Mutating a minibinder against a helix-turn-helix transcriptional regulator

Target, from a Chloroflexota bacterium: MYSSPLTSPPSLREFRAHFQALASLTRLRILQHLAGVPQTTVQDLADALDVSQPRLSWHLRMLRRGHLVNSRRSGRAVYCSLNREAIHAYQRELSSLMAPRPKVRAPNERSEVYLR

Starting binder, 68 residues: MTRREKMTEIAYKLLEKRRDKLKDEGDIDDAIMDAYNLLEKKFNKKFDPEEMLEALEIIFEVLEEVMK

Co-folded model of the target and the binder:
């Protein structure tokens, strides 16, 4: 069972969440803004984009589920930043998701097929 | 009735009424915000960050149920 995009391919559910998070103009504007800074607070981001904090929090939740942003609470502030490492991993793994699959050759030692 | 159960009922009534009108991301975004604003109105307060996150989680869970 894989637990991270960095050490294993994303599951189909993780890919769906990743692309669902990208399918919003508001979320693309959030990502564009985050690309220009190392991090920002949720309050500063809401002010910069002229979006209420509840609305921004909902969008950031979607972006976190899609592995597009990192969040960290510090005191009463929440800081967010692009998850660049995961974004690059999803780009790499997308090609693998749709690549032709070779026949399984591992069975010369065992006949088990890993379908996990 | 617990606070969570009351929030769930309120969100469910609003979102169920809109089920057939939730066609794109903008409709969903607006419905979530309308539900959030209704919760603040029914509880007669502006939610602090912890309450805001709890309310949004409830709204999200209700939305998933309604959209099945």
């Amino acid at each position: 069972m894989y637990s991270s995009p960095l050490t294993s391919p994303p599951s189909l559910r993780e890919f769906r969440a990743h692309f669902q998070a990208l399918a919003s103009l508001t979320r693309l504007r959030i990502l564009q803004h985050l690309a220009g800074v190392p991090q920002t607070t949720v309050q500063d981001l809401a002010d910069a984009l002229d979006v209420s904090q509840p609305r921004l929090s909902w969008h950031l939740r979607m972006l976190r589920r899609g592995h597009l942003v990192n969040s960290r609470r510090s005191g009463r502030a929440v800081y967010c930043s692009l998850n660049r490492e995961a974004i690059h991993a999803y780009q790499r793994e997308l090609s693998s998701l749709m690549a032709p699959r070779p026949k399984v050759r591992a069975p010369n030692e065992r006949s088990e097929v890993y379908l996990r | 009735m617990t606070r969570r159960e009351k929030m769930t009922e309120i969100a469910y009534k609003l979102l169920e009424k809109r089920r057939d009108k939730l066609k794109d991301e903008g409709d969903i975004d607006d419905a979530i915000m309308d539900a959030y604003n209704l919760l603040e109105k029914k509880f007669n307060k502006k939610f602090d960050p912890e309450e805001m996150l709890e309310a949004l989680e409830i709204i999200f869970e209700v939305l998933e149920e309604v959209m099945k």

The site was a mostly helical, arginine-rich surface around the target's P54 and W58. From the binder's helix 2, I32, M33 and Y36 rested on this pair, while E25 and D29 formed salt bridges with target R27 and R55. From helix 3, M52 touched target P54, E57 paired with target R61, and F60 lay against target W58, R61 and R65.

Nothing here was measured: the structures were predicted, and every outcome came from comparing modelled interfaces. Each round mutated the best binder so far, called the working design.

Round 1. F60L left the predicted hold on the target much looser than the working design's. Phenylalanine had spread its ring across target W58, R61 and R65, and with leucine no reliable binding pose emerged. The branched side chain may have fitted that surface poorly.

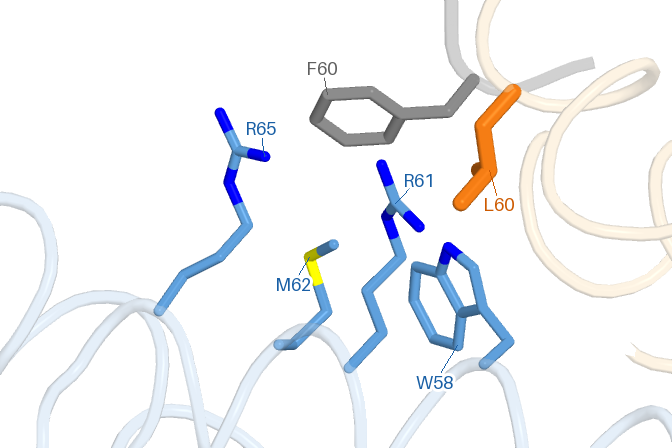
F60L near target W58, R61, M62 and R65, with the old side chain gray, the new one orange and target residues blue. Dashes in these pictures mark polar contacts in a single prediction; only those that persist from model to model count as bonds in the text.

Round 2. I28L and F60L went in together, and predicted affinity worsened. I28, on helix 2, had only grazed target W58. Changing its branching did not make up for leucine at 60, and the complex again could not be modelled with confidence.

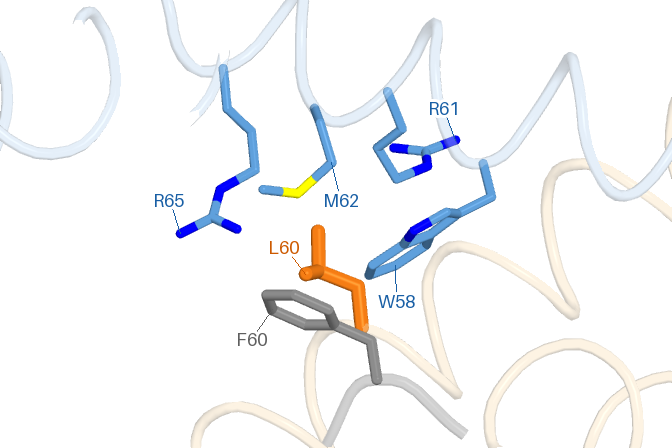
F60L beside target W58, R61, M62 and R65.

Round 3. The Y36F/L56E variant performed far worse than the working design in the prediction. Y36 had rested on target P54, and helix 3's L56 had brushed target P54, S57 and W58. No dependable pose remained. Putting a charge beside nonpolar rings could have been costly, but the lost tyrosine hydroxyl could also have mattered.

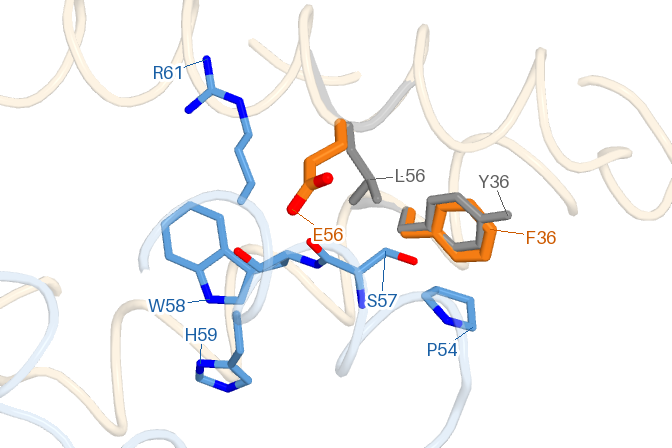
Y36F and L56E, overlaid on the earlier pose, near target P54, S57 and W58.

Round 4. With L14F, the computed verdict was a large impairment. L14 sat on helix 1 with no consistent target contact, so the interface did not explain why the pose became uncertain. The larger ring may have disturbed the binder's own packing.

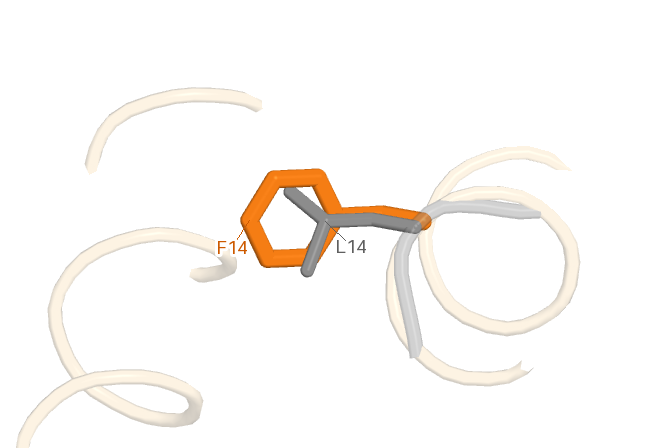
L14F overlaid on the earlier pose, with no target residue close enough to draw.

Round 5. Given M33P, the variant was expected to fall short of the working design. Methionine had lain against target P54 and R55, and the mutant could not be placed reliably. Proline lacks both that reach and a backbone NH, so it probably also distorted helix 2.

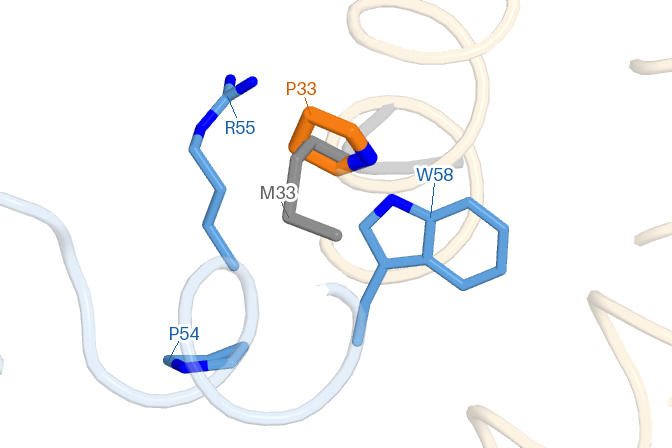
M33P overlaid on the earlier pose, near target P54, R55 and W58.

Round 6. P49Y came out as affinity-enhancing in the model. The helix 3 proline had made no lasting contact, whereas tyrosine reached V78 on a target strand. Binder E50 also gained a salt bridge with target R73. The longer side chain appeared to extend the interface, and P49Y joined the working design.

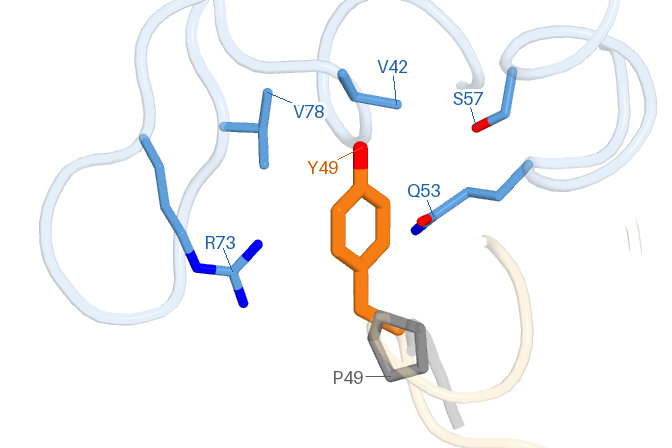
P49Y with target V42, Q53, S57, R73 and V78.

Round 7. E25L with F60W loosened the predicted hold. Leucine gave up E25's hydrogen bond to target S24 and salt bridge with target R27. Tryptophan kept contact with target W58, trading target R61 for M62 and R65. Binder D29 picked up target R27 and moved its hydrogen bond from target H59 to W58. Losing the acid was a plausible cause, though neither mutation was tested alone.

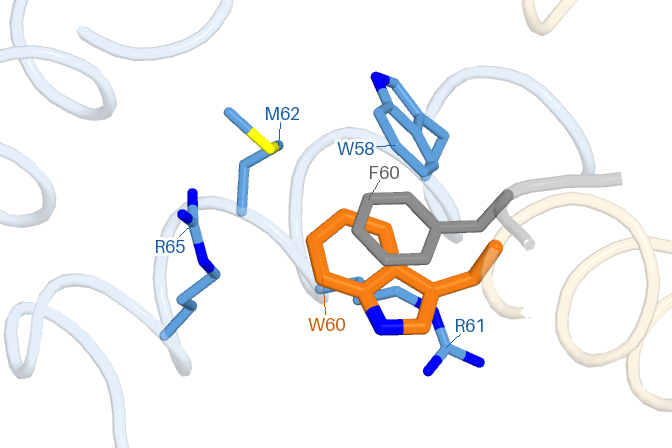
F60W against target W58, R61, M62 and R65.

Round 8. L56Y went in, and computed affinity dropped sharply. Leucine had been nestled against target P54 and S57, and tyrosine gave no trustworthy pose. Taken with round 3, this suggested a tight spot suited to a moderately sized nonpolar residue.

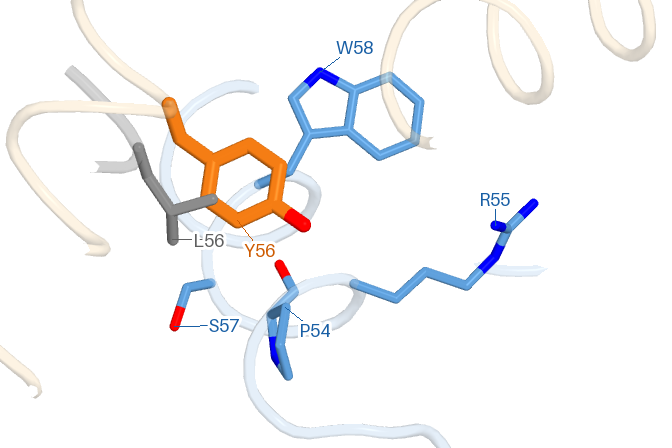
L56Y near target P54, R55, S57 and W58.

Round 9. The D29S/F60L variant fared far worse than the working design in the model. D29 had hydrogen-bonded to target H59, F60 had covered target W58 and R61, and the mutant had no convincing pose. F60L had been harmful alone, so this said little about serine at 29.

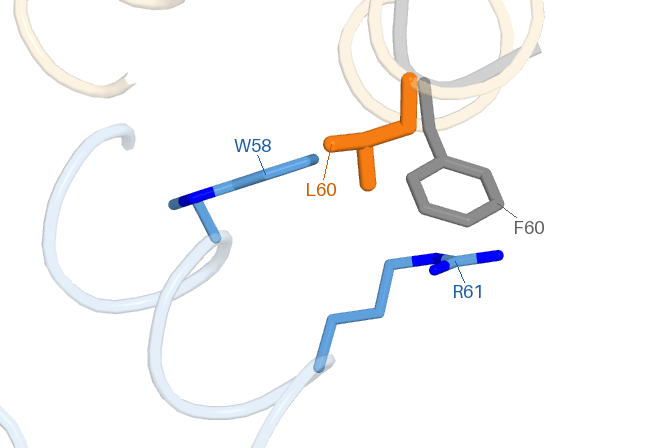
F60L overlaid on the earlier pose, near target W58 and R61.

Round 10. For I32A, the predicted verdict was a large improvement. Alanine still touched target W58, as isoleucine had. Binder E25 gained contact with target Q20 and A23, and binder D29 formed a salt bridge with target R27. The D29 hydrogen bond to target H59 and the E57 bridge to target R61 were lost. Less bulk probably let helix 2 settle better around the tryptophan. I32A was carried forward.

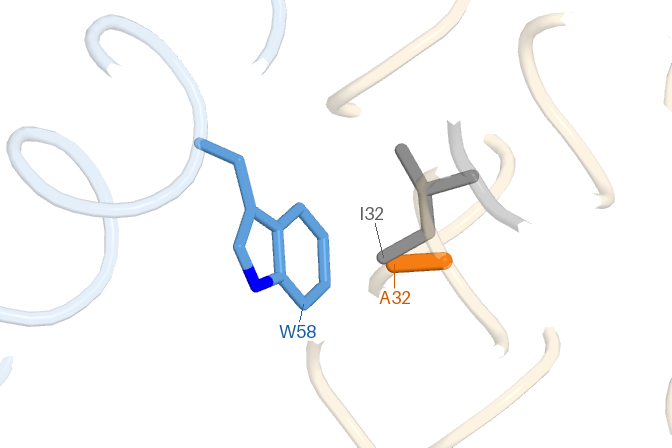
I32A next to target W58.

Round 11. With E64D, the variant was expected to bind far less well than the working design. Neither acid made a consistent target contact from this helix 3 position, and the only loss was binder M52's contact with target S57. That hardly accounted for the drop, though aspartate's weaker helix preference may have contributed.

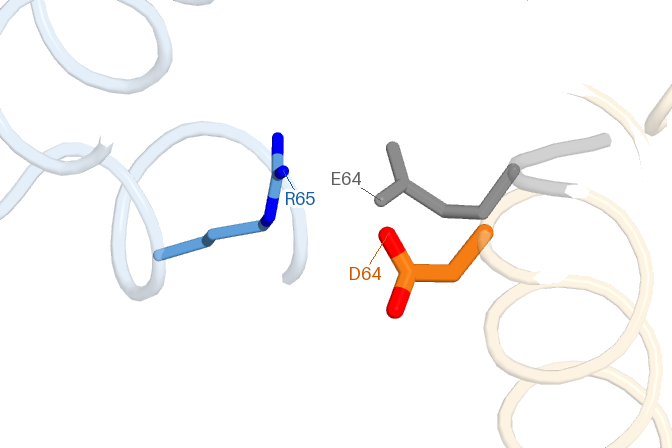
E64D near target R65.

Round 12. F60A was modelled as affinity-preserving. The ring had touched target W58, R61, M62 and R65. Alanine kept the first two, and binder E57 regained its bridge to target R61, perhaps offsetting the lost surface. With I32A present, the ring seemed dispensable, but the working design kept F60.

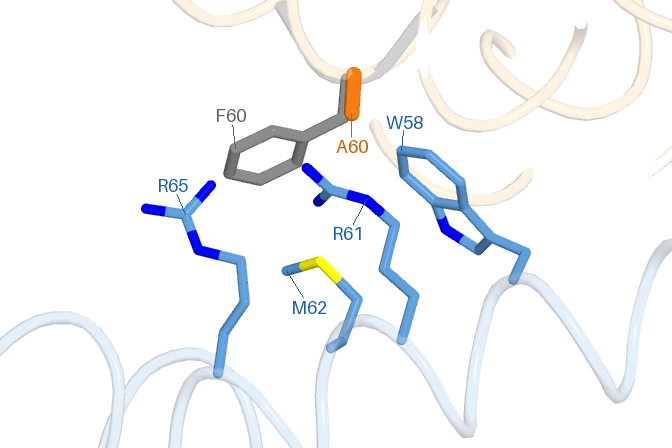
F60A with target W58, R61, M62 and R65.

Round 13. F60T left the predicted hold about where it was, and was not adopted. Threonine touched target R61 and R65 but lost W58 and M62. Two small residues had now been tolerated where leucine had not, so contact area alone could not explain this position. Leucine, however, had only been tried before I32A.

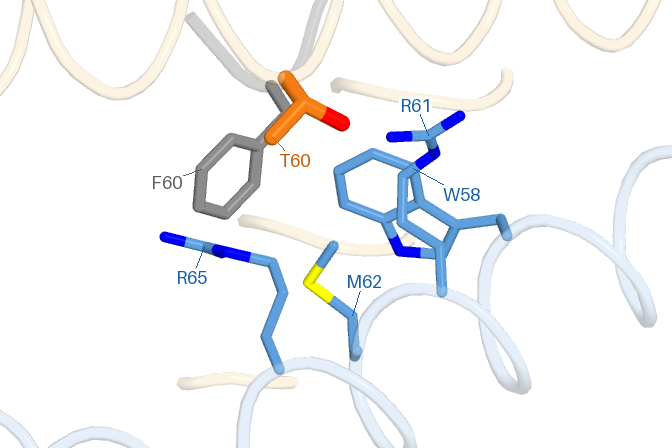
F60T with target W58, R61, M62 and R65.

Round 14. M52R went in, and predicted affinity fell steeply. Methionine had fitted against target Q53, P54 and S57, while arginine left the pose unresolved. A positive charge was probably unwelcome in a close contact on such a basic surface.

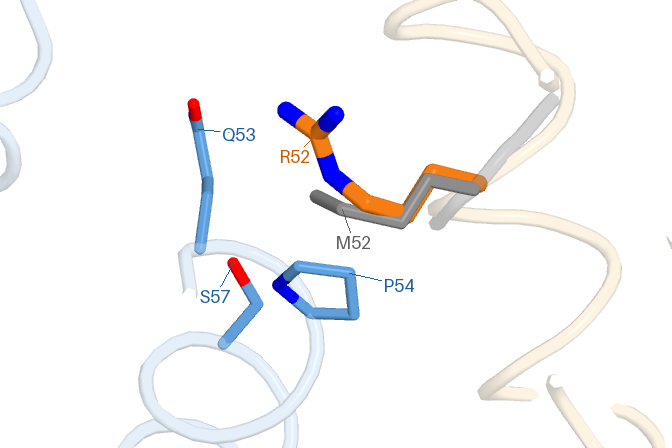
M52R overlaid on the earlier pose, near target Q53, P54 and S57.

Round 15. The L53E/F60A variant outperformed the working design in the prediction. L53, on helix 3, had only skimmed target S57, R61 and R73. Glutamate hydrogen-bonded to target S57 and made both a salt bridge and a backbone hydrogen bond with target R61. A60 touched only target W58, and binder Y49 lost a contact with target Q53. Since F60A alone had been neutral, the glutamate likely supplied the gain, though it may have needed the smaller neighbor. Both mutations were kept.

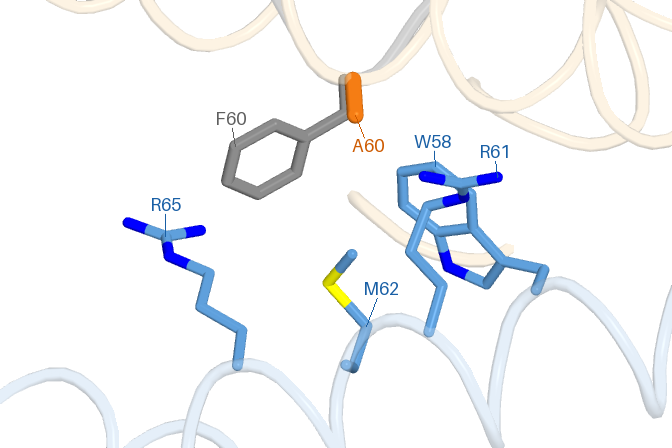
F60A beside target W58, R61, M62 and R65.

Round 16. Given Y36L and E53Y, the variant was expected to fall far short of the working design. The pair removed the ring resting on target P54 and the carboxylate engaging target S57 and R61, and no credible pose was found. Either loss could have been responsible.

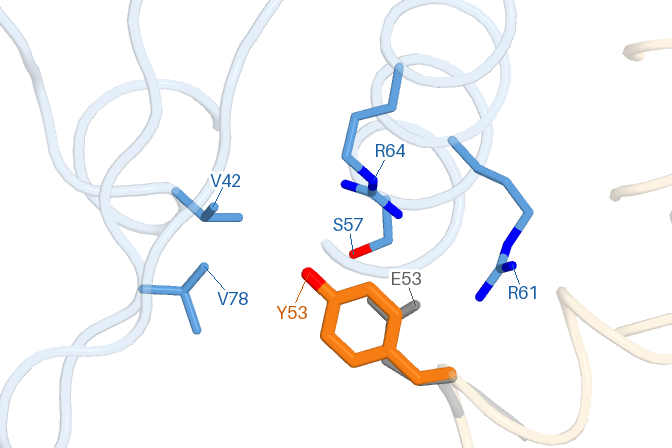
E53Y overlaid on the earlier pose, near target S57, R61 and R64.

The best design overall came from round 15 and carried I32A, P49Y, L53E and F60A. Its interface was modelled with confidence, and it was predicted to bind far better than the starting binder.

Final binder: MTRREKMTEIAYKLLEKRRDKLKDEGDIDDAAMDAYNLLEKKFNKKFDYEEMEEALEIIAEVLEEVMK

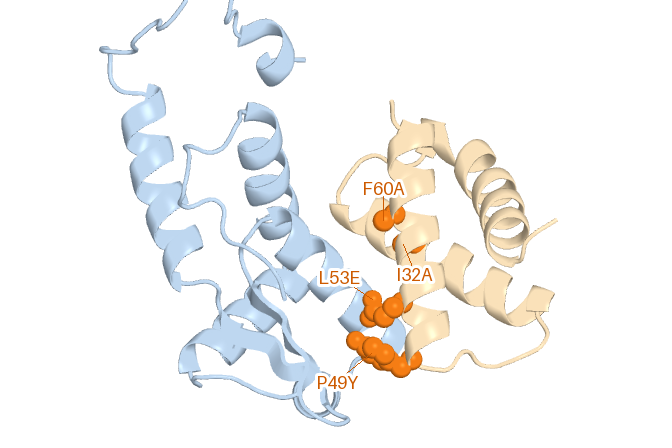
The final complex, with the target pale blue, the binder pale orange and the side chains that differ from the start as orange spheres.

The predictions favored a close nonpolar fit around target P54 and W58. Binder M33, Y36 and M52 covered the proline, while A32, M33, L56, I59, A60 and L63 surrounded the tryptophan. Position 32 did much better with alanine than isoleucine, and position 60 then tolerated a small residue. Tyrosine at 49 extended the interface to target V78.

Around that core, the models favored acids facing the target's arginines: binder E25 and D29 at R27, D30 at R55, E53 at R61 and E64 at R65. Of these, E53 had the best support from the mutations.

The predictions argued against proline at binder position 33, arginine at 52, tyrosine at 56, leucine at 60, aspartate at 64 and phenylalanine at 14, away from the interface. Replacing E25, D29, Y36 or E53, or putting an acid at 56, also scored poorly, but each was tried only alongside another mutation, so those cautions were less certain.